# Side-chain replacements in a minibinder against a phage protein

The target is a phage protein from bacteria: MAVNQKAVKVLNKILDAGFTDEKAIAAMTMDDILAMQGITVADISLINDLQKSIKANKVISFLGGDANE

The starting design is a 93-residue minibinder: SEEEEKEKRKRKIKGILKVQIRKFPGFWKKVRKRILGASSPEQHARAVEIIKELAKKDPVGEAVLMVQRALLKLFKLSPEDFGRLATEALRAQ

In silico complex, binder last:
């Protein structure tokens, strides 16, 4: 059981781009995503997953650090 | 309730920290030496800065700081609550 390092890395790219609020991240458009420095195709998929997790109120599970239950 | 959800969130955050401690035990041993005696809000809040200092000197520091930054910024975790949860996670090992 391990923290999802790819998910954490993508989240830090989002934070670097100035999106530091869950609502702001959930509202990112494809244009916002493609303008990010160092973005890859794999990152886009993870960002979409993050946005879904935020809308489901499960963002901590997205990071993969939930070791209880 | 809002309090129930807040406690669930703190429990999940502590779980993330426990995983980090298991993954990087040498780094977290150094952190433990610096923060385990903390008892005041100010001492707990200092944990964030202590971890940043130690991370600059350790190859695993970047990975640790990525998680710390996510917890502080995205989940609106106060530095005091972060330090308290980190201390609790270190004691549970």
């Amino acid at each position: 059981m391990a923290v999802n390092q790819k998910a954490v890395k993508v989240l830090n790219k989002i934070l670097d781009a100035g999106f530091t609020d869950e609502k702001a991240i959930a509202a990112m458009t494809m244009d916002d995503i493609l303008a990010m420095q160092g973005i890859t195709v794999a990152d886009i998929s993870l960002i979409n997953d993050l946005q879904k997790s935020i809308k489901a109120n499960k963002v901590i599970s997205f990071l993969g650090g939930d070791a209880n239950e | 309730s809002e309090e129930e959800e807040k406690e669930k969130r703190k429990r999940k955050i502590k779980g993330i920290l426990k995983v980090q401690i298991r993954k990087f035990p040498g780094f977290w041993k150094k952190v433990r030496k610096r923060i385990l005696g903390a008892s005041s809000p100010e001492q707990h809040a200092r944990a964030v800065e202590i971890i940043k200092e130690l991370a600059k000197k350790d190859p695993v520091g970047e990975a640790v700081l990525m998680v710390q930054r996510a917890l502080l910024k995205l989940f609106k975790l106060s530095p005091e609550d972060f330090g308290r949860l980190a201390t609790e996670a270190l004691r549970a090992q």

All structures and binding effects described here come from computation rather than measurement.

## Trial 1: K12T

If the binder undergoes K12T, its complex with the target is predicted to form less readily. Lys12, on the binder's first helix, rests against the target's Ile60, whereas the threonine variant cannot be placed reliably. A short, branched side chain may lack the reach of lysine's aliphatic stem. The starting design remains the running best.

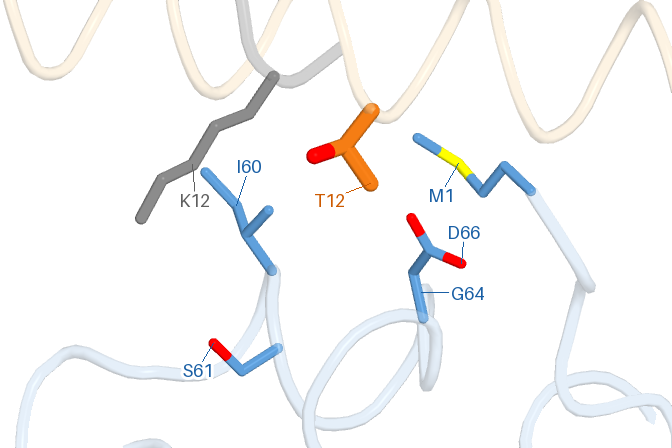
K12T, with the old side chain in gray, the new one in orange, and target residues including Ile60, Ser61 and Gly64 in blue. Throughout, dashed lines are the polar contacts of just the one model drawn; the description keeps to bonds found in a majority of the models.

## Trial 2: R22F

The R22F variant's predicted affinity sinks below that of the running best. Arg22, also on binder helix 1, has no persistent partner on the target, and the variant's binding geometry is uncertain. The contacts do not explain this loss, and arginine stays.

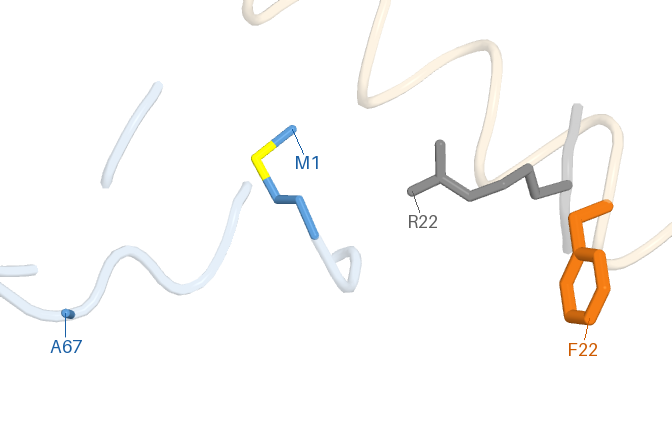
R22F, shown with the target's Met1 and Ala67.

## Trial 3: A70I

If A70I is introduced into the binder, binding is expected to improve greatly. Ala70, on helix 4, touches only the target's Leu11, while isoleucine also reaches Val8 and Leu63. Elsewhere, binder Val19 picks up target Met1, and binder Leu74 picks up target Ile25. The larger hydrophobic side chain seems to fill space that alanine leaves empty between the target's helices. This variant becomes the running best.

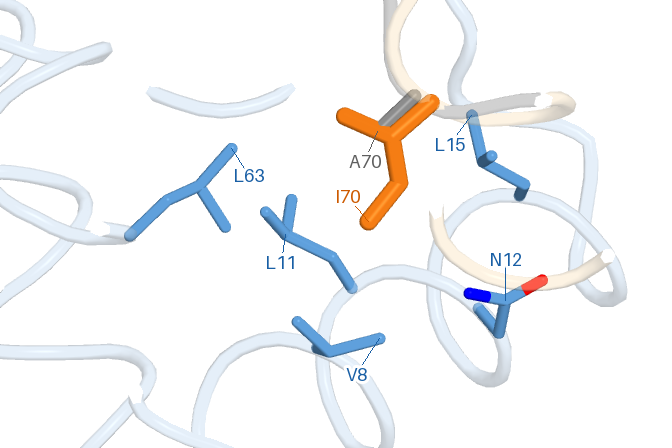
A70I among the target's Val8, Leu11, Asn12, Leu15 and Leu63.

## Trial 4: Q20L

Incorporating Q20L leaves the computed affinity about the same. Gln20, on binder helix 1, grazes the target's Val3 and Gln5, and leucine grazes only Val3. Packing also lapses between binder Arg9 and target Ile60, and between binder Ile16 and target Leu63. Leucine apparently buries too little surface here to be an advantage, and it is not carried forward.

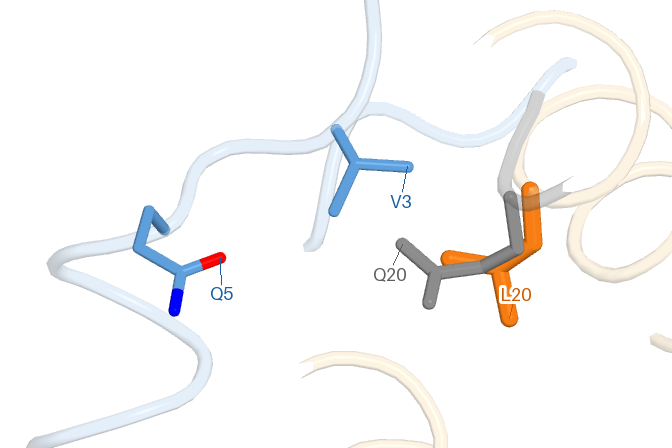
Q20L beside the target's Val3 and Gln5.

## Trial 5: R69L

With R69L, the complex is predicted to form far less readily. Arg69, on binder helix 4, hydrogen-bonds to the target's Asn12, lies against Leu15 and forms a salt bridge with Asp16. The leucine variant has no dependable placement. Leucine could in principle offer some packing, but it has neither the charge nor the side-chain hydrogen-bond donors, which likely accounts for the drop. Arg69 stays.

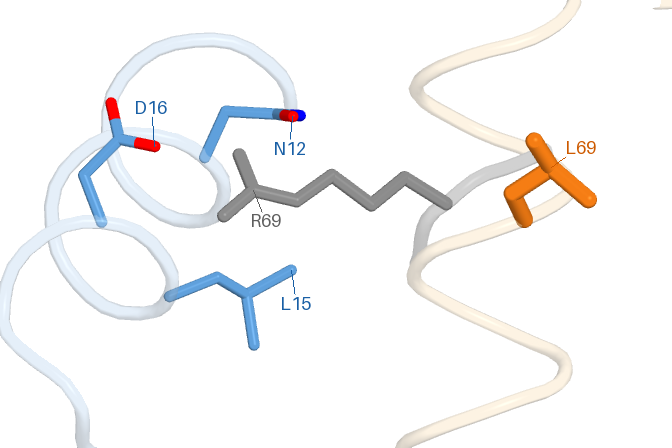
R69L laid onto the earlier design's pose, with the target's Asn12, Leu15 and Asp16.

## Trial 6: L74H

The L74H variant's modelled affinity falls far below that of the running best. Leu74, on binder helix 4, nestles among the target's Leu11, Asp21, Glu22 and Ile25. With histidine, no clear bound arrangement emerges. Despite the acidic neighbours, the contact that matters is probably the hydrophobic one with Leu11 and Ile25, for which a flat, polar ring is a poor match. Leucine is retained.

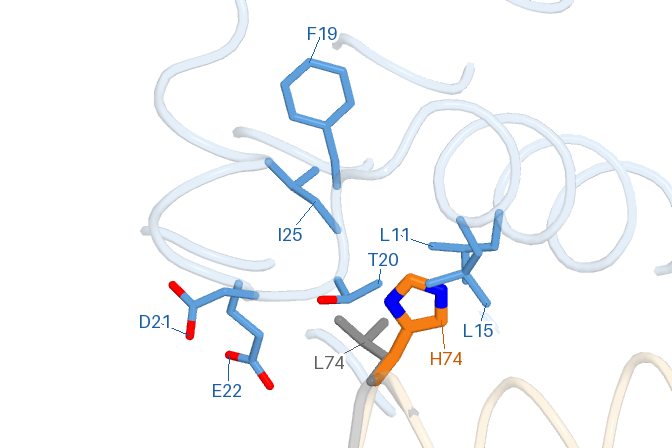
L74H superimposed on the earlier design's pose, with target residues including Leu11, Asp21, Glu22 and Ile25.

## Trial 7: M66Y

If M66Y is introduced, binding is expected to weaken sharply. Met66, on binder helix 4, lies across the target's Val8, Lys9 and Asn12, and its backbone hydrogen-bonds to Asn12. The tyrosine variant cannot be positioned with confidence. A flexible methionine can follow the surface of the target helix, whereas a bulky, rigid ring may hold the helices apart. The running best is unchanged.

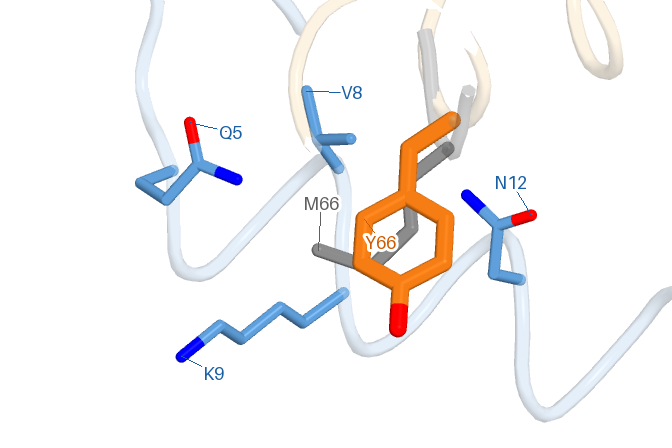
M66Y with the target's Gln5, Val8, Lys9 and Asn12.

## Trial 8: Q20S

Incorporating Q20S greatly reduces the predicted affinity. Binder Gln20 only brushes the target's Val3 and Gln5, yet the serine variant has no well-defined binding mode, so the contacts hardly account for the loss. Glutamine and the tolerated leucine both favor helices more than serine does, which suggests a possible effect on helix 1 itself. Gln20 stays.

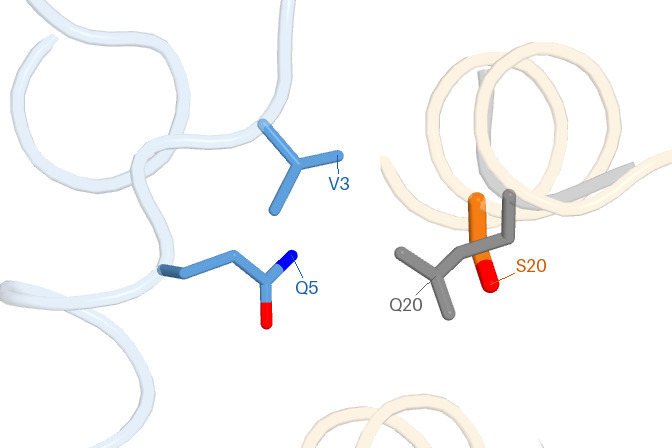
Q20S near the target's Val3 and Gln5.

## Trial 9: M66E

If the binder undergoes M66E, the complex is predicted to form about as readily. Glutamate preserves methionine's packing and backbone hydrogen bond with target Asn12, gives up Val8, and meets Lys9 through a salt bridge. Binder Arg9 also loses its contact with target Ile60. The new charge pair plausibly offsets the lost packing, and the contrast with tyrosine suggests that a slender shape matters more here than hydrophobicity. The running best keeps Met66.

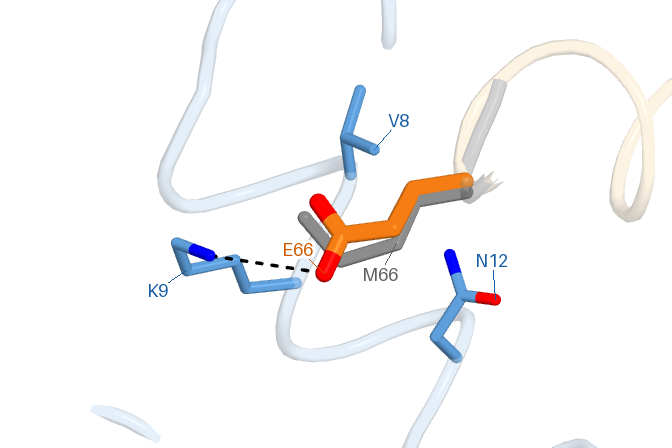
M66E alongside the target's Val8, Lys9 and Asn12.

## Trial 10: R69F

The R69F variant's computed affinity drops far below that of the running best. Phenylalanine on helix 4 might cover the target's Leu15, but it cannot reproduce arginine's hydrogen bond to Asn12 or salt bridge with Asp16, and no trustworthy complex is obtained. As with leucine, nonpolar surface seems a poor exchange for those interactions. The replacement is dropped.

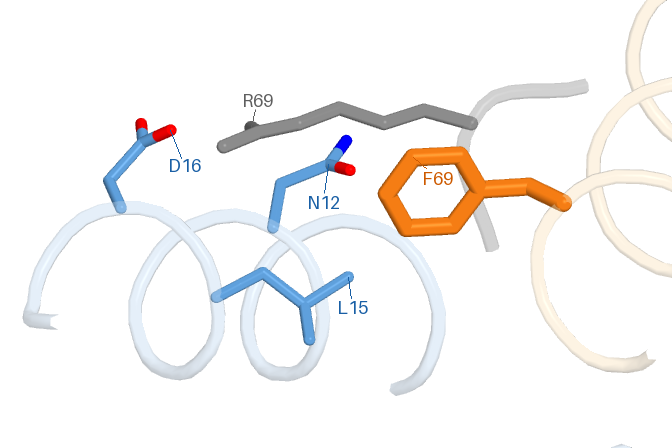
R69F with the target's Asn12, Leu15 and Asp16.

## Trial 11: R69W

If R69W is introduced, binding is predicted to weaken severely. Arginine's contacts with target Asn12, Leu15 and Asp16 give way to an uncertain arrangement. Tryptophan is large and can donate a hydrogen bond, but it is neutral and rigid. Taken with leucine and phenylalanine, it points to a need for a positive charge on a long, flexible side chain. Arg69 is again retained.

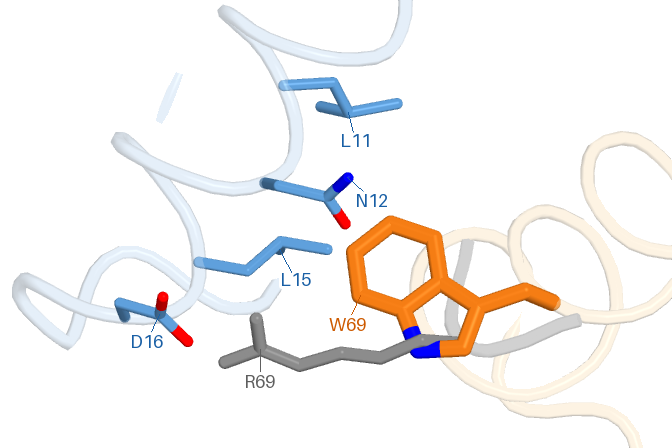
R69W with the target's Leu11, Asn12, Leu15 and Asp16.

## Trial 12: I16L

Incorporating I16L gives a large boost in predicted affinity. In the running best, Ile16 on binder helix 1 contacts the target's Ile60 and Leu63. Leucine sits against Leu63 and Gly65, and binder Arg9 gains a hydrogen bond to target Asn57. Since the side chains are isomers, shape is the likely cause: moving the branch one carbon outward may let the helix settle more snugly. I16L joins A70I in the running best.

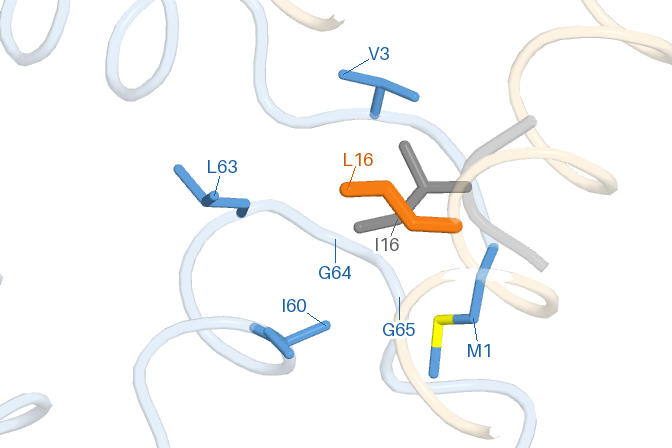
I16L among target residues including Ile60, Leu63, Gly64 and Gly65.

## Trial 13: L16F

With L16F, the complex is expected to form less readily. Phenylalanine keeps leucine's contacts with target Leu63 and Gly65 and adds Val3 and Ile60, while binder Gln20 also comes to rest on Val3. However, binder Arg9 loses its hydrogen bond to target Asn57 and its packing against Ile60, and binder Val19 leaves target Ala2. The ring appears to win its own contacts at its neighbours' expense. Leu16 stays.

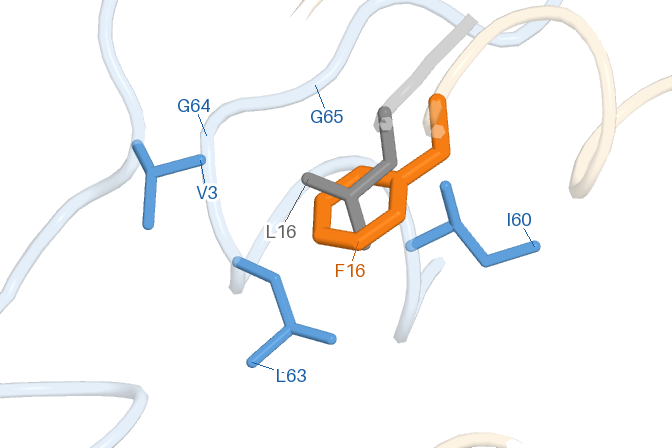
L16F with the target's Val3, Ile60, Leu63, Gly64 and Gly65.

## Trial 14: R9K

The R9K variant's predicted affinity sinks far below that of the running best. Arg9, on binder helix 1, forms a salt bridge with the target's Glu22, hydrogen-bonds to Asn57 and leans on Ile60. The lysine variant finds no convincing position despite keeping the charge. Arginine's broad guanidinium group can probably span these partners in a way that lysine's amine cannot, and arginine is kept.

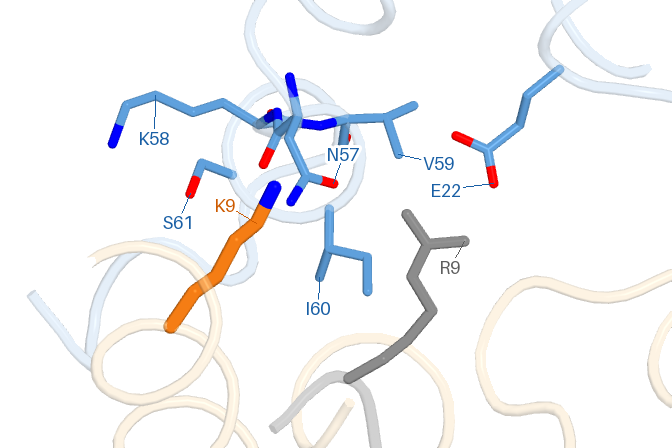
R9K laid onto the earlier design's pose, with target residues including Glu22, Asn57 and Ile60.

## Trial 15: K23Q

If K23Q is introduced into the binder, binding is predicted to improve. Lys23, on helix 1, only skims the target's Val3 and Gln5, whereas glutamine makes a hydrogen bond to the backbone of Val3. The neutral amide seems to have the length and geometry to turn a loose approach into a specific contact. K23Q is carried forward with A70I and I16L.

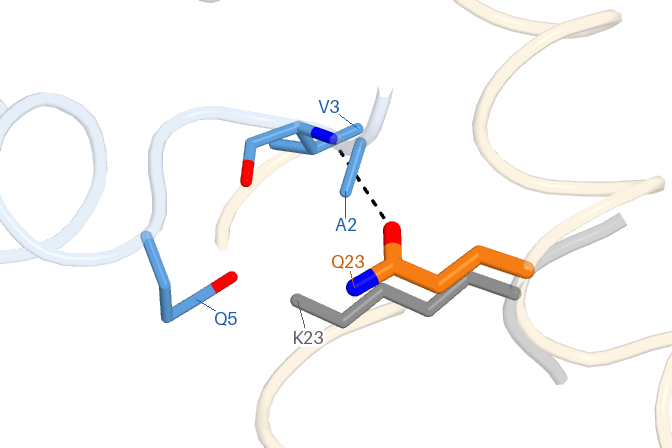
K23Q beside the target's Ala2, Val3 and Gln5.

## Trial 16: K73R

Incorporating K73R does not appreciably alter the modelled affinity. At this position on binder helix 4, lysine and arginine both make only glancing contact with the target's Leu15 and Thr20. The guanidinium group finds no new partner, which is presumably why the two are interchangeable here but not at position 9. The running best keeps Lys73.

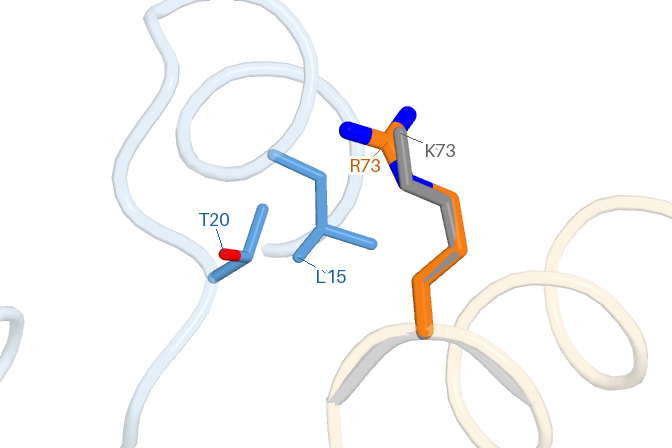
K73R near the target's Leu15 and Thr20.

## Trial 17: I70M

If the binder undergoes I70M, the complex is predicted to form less readily. In the running best, Ile70 touches the target's Val8 and Leu11, while methionine touches Leu11 and Leu63. Binder Ala63 gains contact with target Gln5, but binder Leu16 loses target Leu63 and binder Met66 loses target Val8. The longer chain may reach past Val8 and disturb the surrounding packing. Ile70 stays.

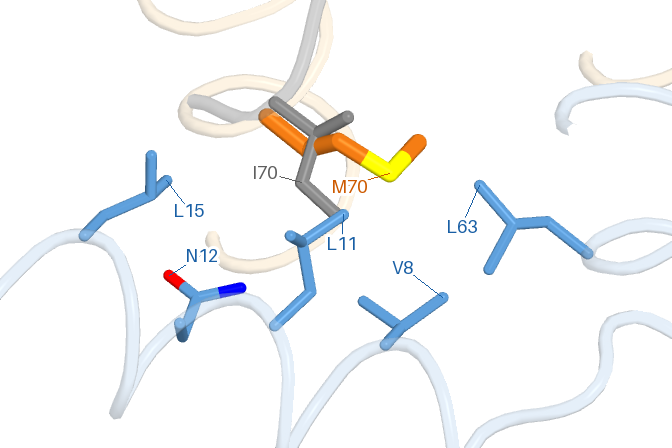
I70M among the target's Val8, Leu11, Asn12, Leu15 and Leu63.

## The overall best design

The top-ranked variant carries A70I, I16L and K23Q. Its interface is modelled with confidence, and its predicted binding is far better than that of the starting design.

Its sequence is: SEEEEKEKRKRKIKGLLKVQIRQFPGFWKKVRKRILGASSPEQHARAVEIIKELAKKDPVGEAVLMVQRILLKLFKLSPEDFGRLATEALRAQ

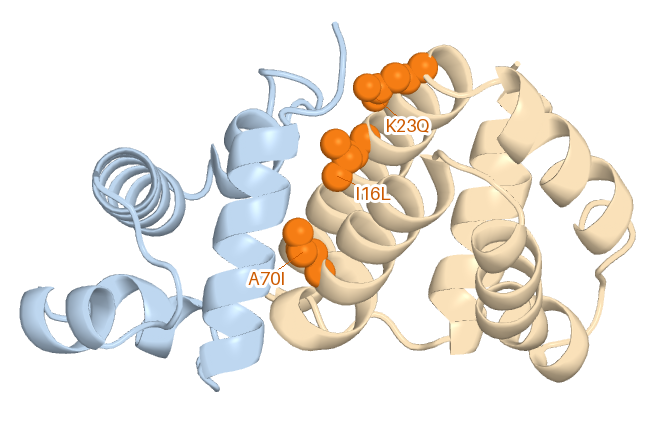
The whole final complex, with the target in pale blue, the binder in pale orange, and the side chains that differ from the start as orange spheres.

## What this target wants from a binder

The predictions favor a closely fitted aliphatic core presented by binder helices 1 and 4. Ile70 covers the target's Val8 and Leu11, Leu74 meets Leu11 and Ile25, and in the final complex Leu16 lies against Ile60, Leu63, Gly64 and Gly65. Shape appears to count for more than bulk, since isoleucine outranks alanine and methionine at position 70, and leucine outranks isoleucine and phenylalanine at 16. Binder Val19, Val67 and Phe75 extend this surface, and Lys76 bonds to the backbone of target Thr20, although no trial tests these positions.

Around the core, the predictions favor arginine at binder position 9, for target Glu22 and Asn57, and at 69, for target Asn12 and Asp16. They also favor glutamine at 23, for the backbone of target Val3, and lysine over threonine at 12. Position 66 accepts a slender, flexible methionine or glutamate, position 20 glutamine or leucine, and position 73 lysine or arginine.

The replacements to avoid most, by predicted binding, are hydrophobic residues at 69, lysine at 9, histidine at 74, tyrosine at 66 and serine at 20. That serine, like phenylalanine at 22, shows that a position with little target contact is not necessarily free to change.